Side-chain swaps in a minibinder against a beta flower protein

The target is a bacterial 4-fold beta flower domain-containing protein, or possibly one domain of it: MGLYTKNGRPLQVVNDKIYSKSGKIVGRIKGKNVYGTDGAYVGTIVSERLLYRSTYSGRRSSSFTAGNRMGTSKANRVKSALWGDEPNIPD

The starting design is a helical minibinder of 77 residues: MSIEEKVALLRRFTSKNNAAIFRYFLRQTGGDILAAHQAQRQKYLNEMRALKDGGDRRDVFRASLSFEAAMRRLLAQ

Backbone model:
């Protein structure tokens, strides 16, 4: 399963957790949304893209803890035409 | 004309997002405007085909129409 940001930066998906290209924890998937370790909204998944969509930005989930993981060498992809902003990724 | 000059010309007639995508395809094609045009058109078609939500699909379609109109203006110069 491949996931990329709005701008095409690769992400890693492991079960319900999402990690950056460098392997830093980004958040966990709940429904179509991703929430960071502090429970704050990170983005919405649409068609293999993680997009910051302001209509959902006030939503929260419970906090959690997670370690980081090994990075990936996957290449960037082209920017998505879908509406939304680049989410705040720890890289 | 440099890639950035081509992008700036297109940007006069369309969105920042369309212009950023055009820069990407210009880099991939070595500045070839016609090849970049076709690649970007195909990208929008592929994205629309993959989308399940009608609103998202319409938004991509509108971006595509804006891009095509901007390309017509750029090529007319």
């Amino acid at each position: 399963m491949g996931l990329y940001t709005k701008n095409g930066r690769p992400l890693q998906v492991v079960n319900d957790k999402i990690y950056s290209k460098s392997g830093k924890i980004v958040g966990r998937i709940k429904g179509k949304n991703v929430y960071g370790t502090d429970g704050a909204y990170v983005g919405t998944i649409v068609s293999e893209r993680l997009l910051y969509r302001s209509t959902y930005s006030g939503r929260r989930s419970s906090s959690f803890t997670a370690g980081n993981r090994m990075g990936t060498s996957k290449a960037n992809r082209v920017k998505s035409a879908l509406w939304g902003d680049e989410p705040n990724i720890p890289d | 004309m440099s890639i950035e000059e081509k992008v700036a010309l297109l940007r006069r007639f369309t969105s920042k997002n369309n212009a950023a995508i055009f820069r990407y395809f210009l880099r991939q094609t070595g500045g070839d405007i016609l090849a970049a045009h076709q690649a970007q058109r195909q990208k929008y078609l592929n994205e629309m085909r993959a989308l399940k939500d009608g609103g998202d699909r319409r938004d991509v379609f509108r971006a595509s129409l804006s891009f095509e109109a901007a390309m017509r203006r750029l090529l007319a110069q």

The site centres on a target loop running from R77 to W83, where hydrophobic V78, A81 and L82 sit among polar and positively charged neighbours. Nearby on the target are strand residues V46 and R49 and loop residues K6, S47 and R53. The binder faces this surface with helices 2, 3 and 4 and the loop joining the last two.

Every structure and outcome here is computed, and none rests on a binding measurement. Each variant makes a swap in the baseline, meaning the best design so far, and is compared with it.

Does A20D, in binder helix 2, raise, lower or preserve predicted binding?

Result: It raises it. The alanine only grazes target K79, whereas the aspartate forms a salt bridge with it, which probably explains the gain. Elsewhere, binder I21 loses contact with target A81, and binder K16 now lies near the like charge of K79. A20D joins the baseline.

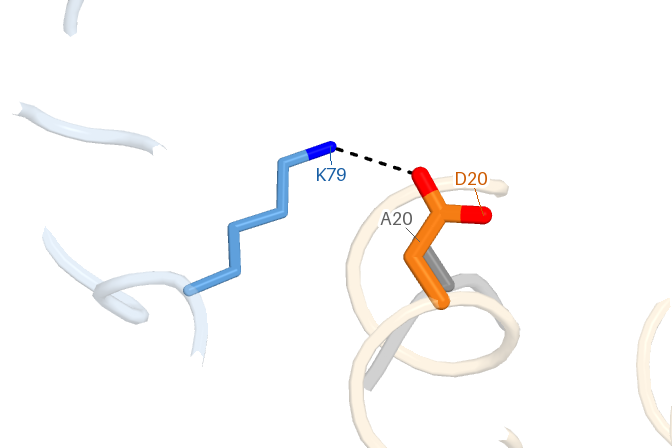
A20D beside target K79, with the old side chain gray, the new one orange and the target's residues blue. These views use one predicted model apiece and draw its polar contacts as dashes; some don't hold up in repeat predictions, and the text doesn't count them.

Is I21L, also in helix 2, predicted to strengthen or weaken binding?

Result: It is predicted to weaken it greatly. The isoleucine rests against target V78 and K79, but the leucine variant yields no reliable bound arrangement to compare. Both side chains are hydrophobic and equal in size, so the position of the branch may matter. I21 stays.

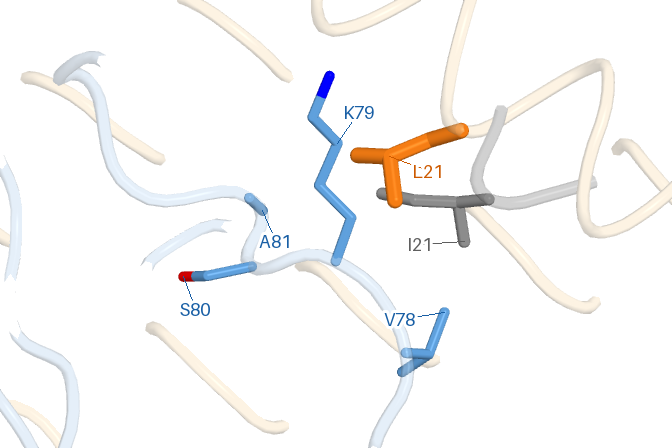
I21L with target V78, K79, S80 and A81.

Is complex formation favoured or disfavoured by D56E, in helix 4?

Result: Favoured, in the prediction. Both acids form a salt bridge with target R53. The glutamate gives up the aspartate's hydrogen bond to target W83 and its contact with L82, but reaches V46. Its extra methylene may let it lie against that strand while keeping the charge pair. D56E is carried forward.

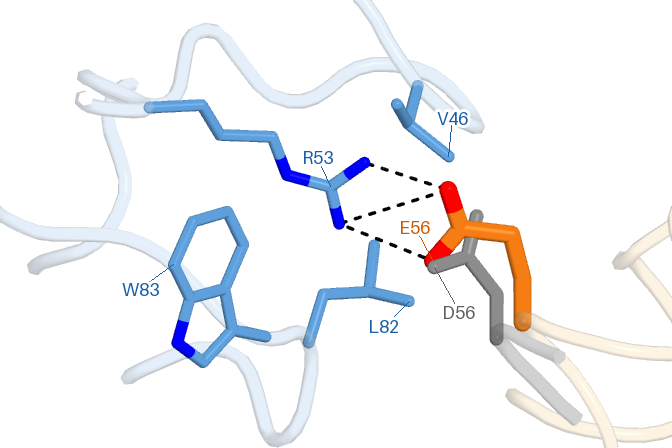
D56E with target V46, R53, L82 and W83.

Gain, loss or no change from K16G, in helix 2?

Result: A large predicted loss. Glycine removes a positive charge near target K79 and makes no lasting contact, and the binder shifts. Binder N17 and E47 lose their hydrogen bonds to target K79 and the A81 backbone, respectively, and binder F25 leaves target V78. Glycine's flexibility may contribute by loosening the helix.

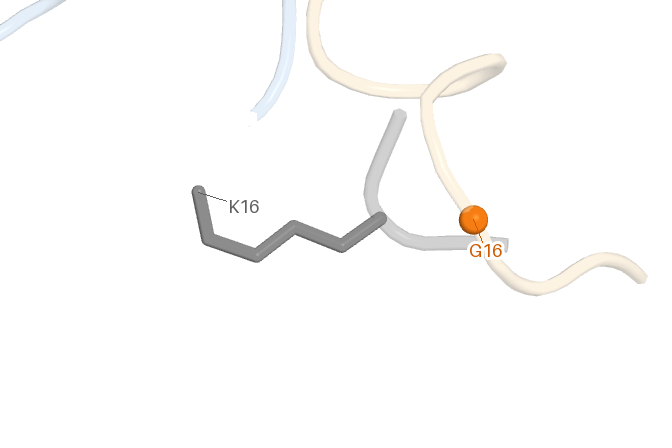
K16G, with the old binder laid onto the new pose.

How does K16I, at the same position, affect the bound state?

Result: The modelled bound state is strongly destabilised. Isoleucine also removes the charge near target K79 without finding a steady partner. Relieving repulsion would ordinarily help, so the contacts do not explain this outcome. K16 stays.

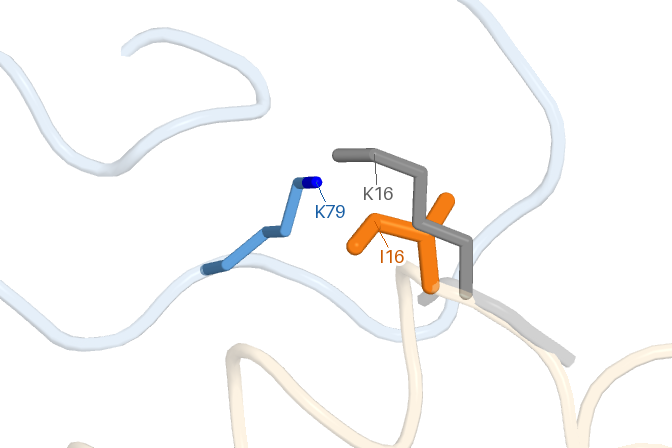
K16I with target K79.

Does Y44W, in helix 3, raise, lower or preserve predicted binding?

Result: It lowers it sharply. The tyrosine sits against target A81, while the tryptophan hardly reaches it despite being larger. The fused rings may be unable to settle into the same space, and the baseline keeps Y44.

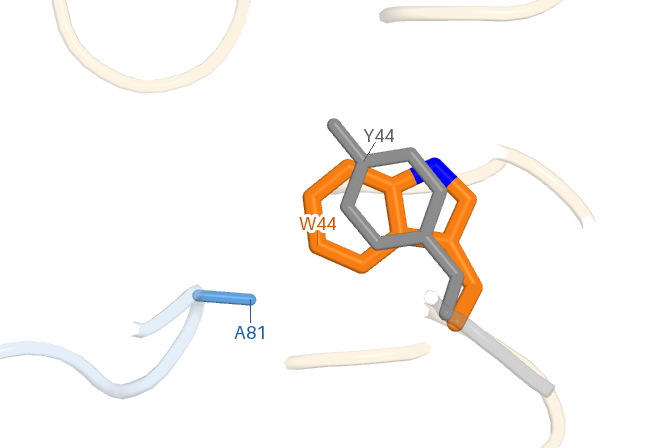
Y44W with target A81.

Is K43H, in helix 3, predicted to strengthen or weaken binding?

Result: It is predicted to strengthen it greatly. Histidine keeps the lysine's contact with target V78 and its hydrogen bond to the K79 backbone. Being mostly neutral, it probably relieves repulsion from target R49. New packing also appears between binder Y24 and target R77, binder E47 and target S80, and binder V60 and target L82. K43H joins the baseline.

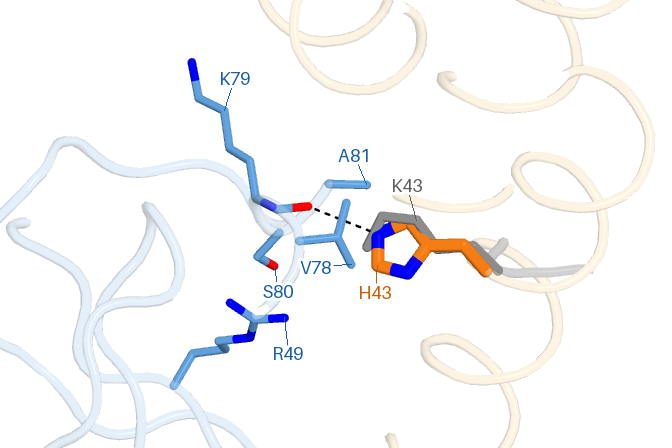
K43H with target R49, V78, K79, S80 and A81.

Is complex formation favoured or disfavoured by N17T, in helix 2?

Result: Neither; predicted formation is about the same. The asparagine lies against target K79 and hydrogen bonds to K6, K79 and the S80 backbone. Threonine only brushes these residues and A81, so the contacts leave its tolerance unexplained. N17 stays.

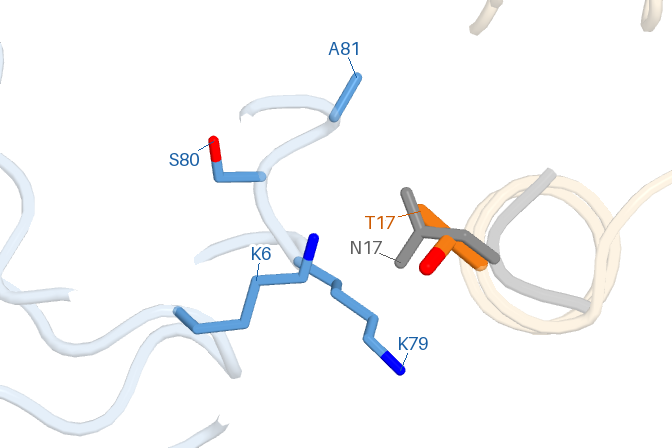
N17T with target K6, K79, S80 and A81.

Gain, loss or no change from D20E, in helix 2?

Result: Essentially no predicted change. The longer acid keeps the salt bridge with target K79, and binder K16 is no longer close to that lysine. Charge appears to matter more than reach here. The baseline keeps D20.

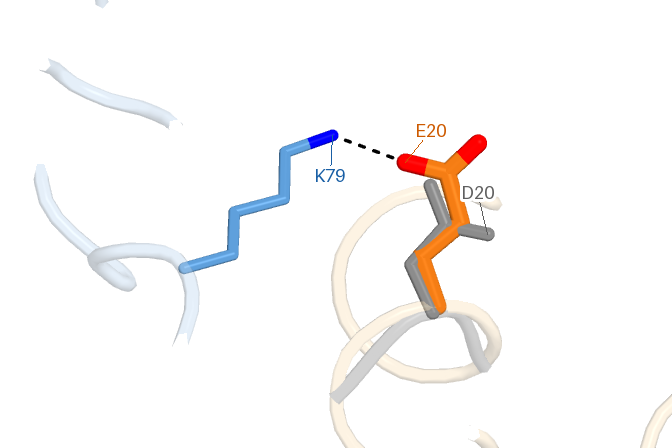
D20E with target K79.

What does E56Y, in helix 4, do to the bound state?

Result: The modelled bound state is destabilised. In the current baseline, the glutamate touches both V46 and L82 of the target and pairs with R53. Tyrosine keeps those hydrophobic contacts, leans on R53 and hydrogen bonds to it, but this apparently cannot replace the salt bridge. E56 stays.

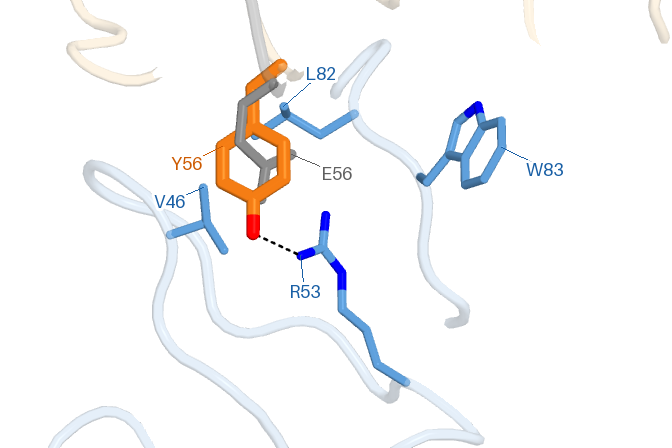
E56Y with target V46, R53, L82 and W83.

Does F25L, in helix 2, raise, lower or preserve predicted binding?

Result: It roughly preserves it. Leucine meets target V78 as phenylalanine does, suggesting that this hydrophobic contact does not require an aromatic ring. With no clear gain, F25 remains.

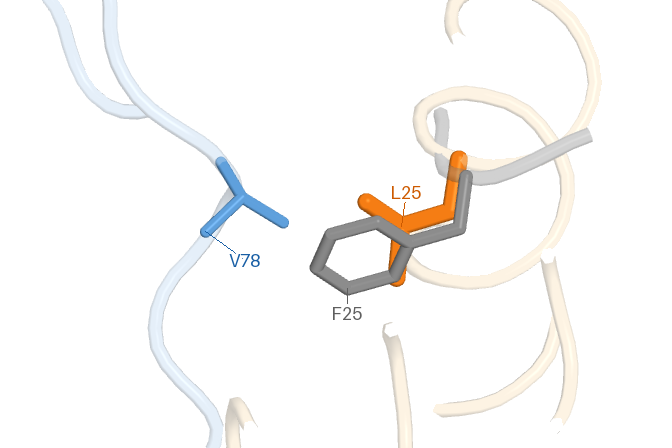
F25L with target V78.

Is L51K, in the loop between helices 3 and 4, predicted to strengthen or weaken binding?

Result: It is predicted to weaken it greatly. Lysine keeps the leucine's contact with target L82 and adds a hydrogen bond to target S47. However, binder E56 comes away from target V46 and L82, and binder V60 also loses L82. A charge here seems to disturb the hydrophobic cluster, and L51 stays.

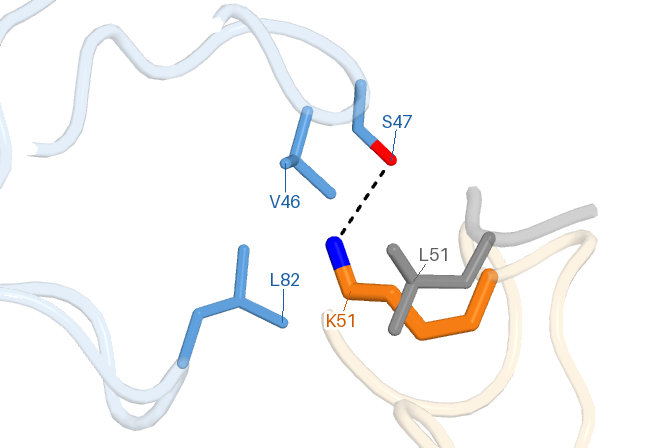
L51K with target V46, S47 and L82.

Is complex formation favoured or disfavoured by E56L, in helix 4?

Result: Disfavoured, as computed. Leucine still touches target L82 but loses V46 and the salt bridge with R53. Together with the tyrosine variant, this suggests a preference for an acid, and E56 remains.

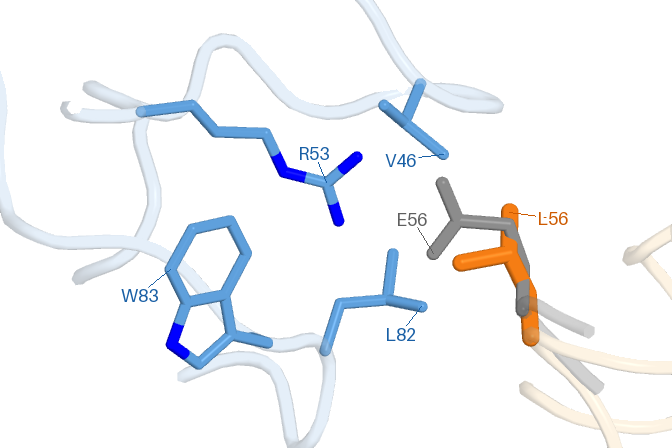
E56L with target V46, R53, L82 and W83.

Gain, loss or no change from D20P, in helix 2?

Result: A predicted loss. The salt bridge with target K79 gives way to a glancing contact. Binder N17 loses its packing against K79 and its hydrogen bond to the target's S80 backbone, and binder K16 is no longer near K79. Besides removing the charge, proline may distort the helix. D20 stays.

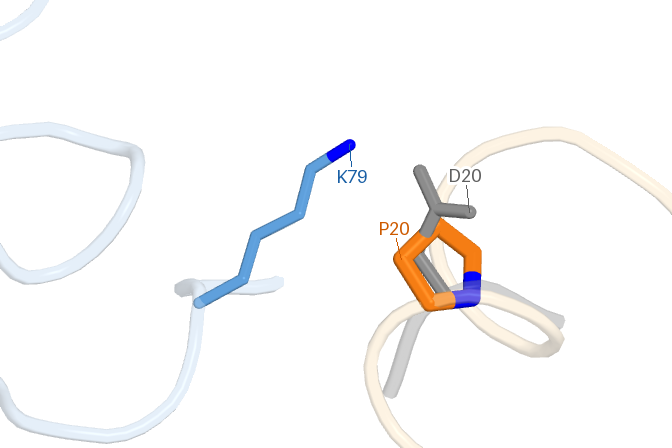
D20P with target K79.

How would you characterise the impact of N17Y, in helix 2, on the bound state?

Result: The modelled bound state is strongly destabilised. Tyrosine only skims target K79 and makes none of the asparagine's hydrogen bonds. Threonine loses those bonds too and is tolerated, so the bulk of the ring is the likelier cause. N17 remains.

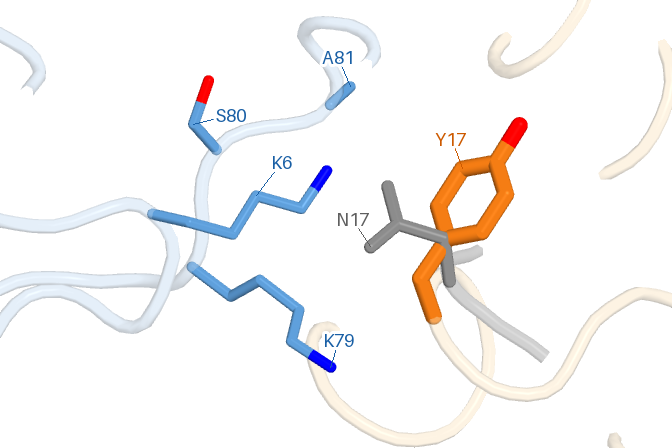
N17Y with target K6, K79, S80 and A81.

Does F61L, in helix 4, raise, lower or preserve predicted binding?

Result: It preserves it, more or less. Neither side chain makes a lasting contact with the target, which fits the neutral outcome. F61 stays.

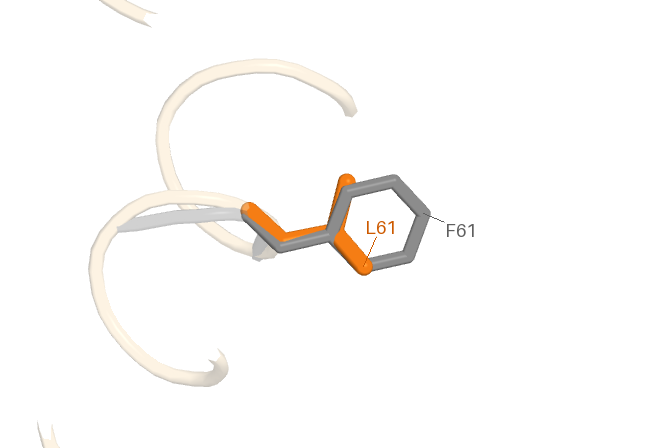
F61L in close-up, with no target residue near enough to be drawn.

The best design is A20D+K43H+D56E, which has a confidently modelled interface and is predicted to bind far better than the start: MSIEEKVALLRRFTSKNNADIFRYFLRQTGGDILAAHQAQRQHYLNEMRALKDGGERRDVFRASLSFEAAMRRLLAQ

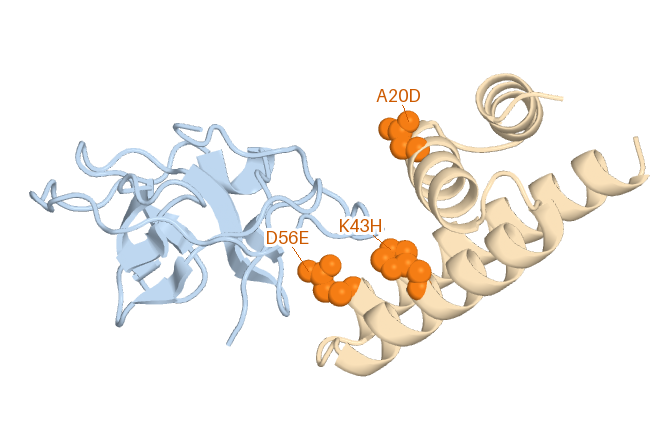
The whole final complex, with the target pale blue, the binder pale orange and the side chains that differ from the start as orange spheres.

The predictions favour a binder that covers the target loop's hydrophobic residues and complements the positive charges around them. Binder I21, Y24, F25 and H43 surround target V78, while binder Y44, L51 and V60 cover target A81 and L82. Binder N17, H43 and E47 hydrogen bond to the loop's backbone. The preferred choices are either acid at position 20 for target K79, glutamate at 56 for target R53, and histidine over lysine at 43, near target R49.

The predictions tolerate threonine at binder position 17 and leucine at 25 or 61. They argue against a bulky ring at 17, proline at 20, lysine at 51 and uncharged side chains at 56. They also favour keeping I21 and Y44, where even close relatives fare badly, and K16, although its contacts do not show why.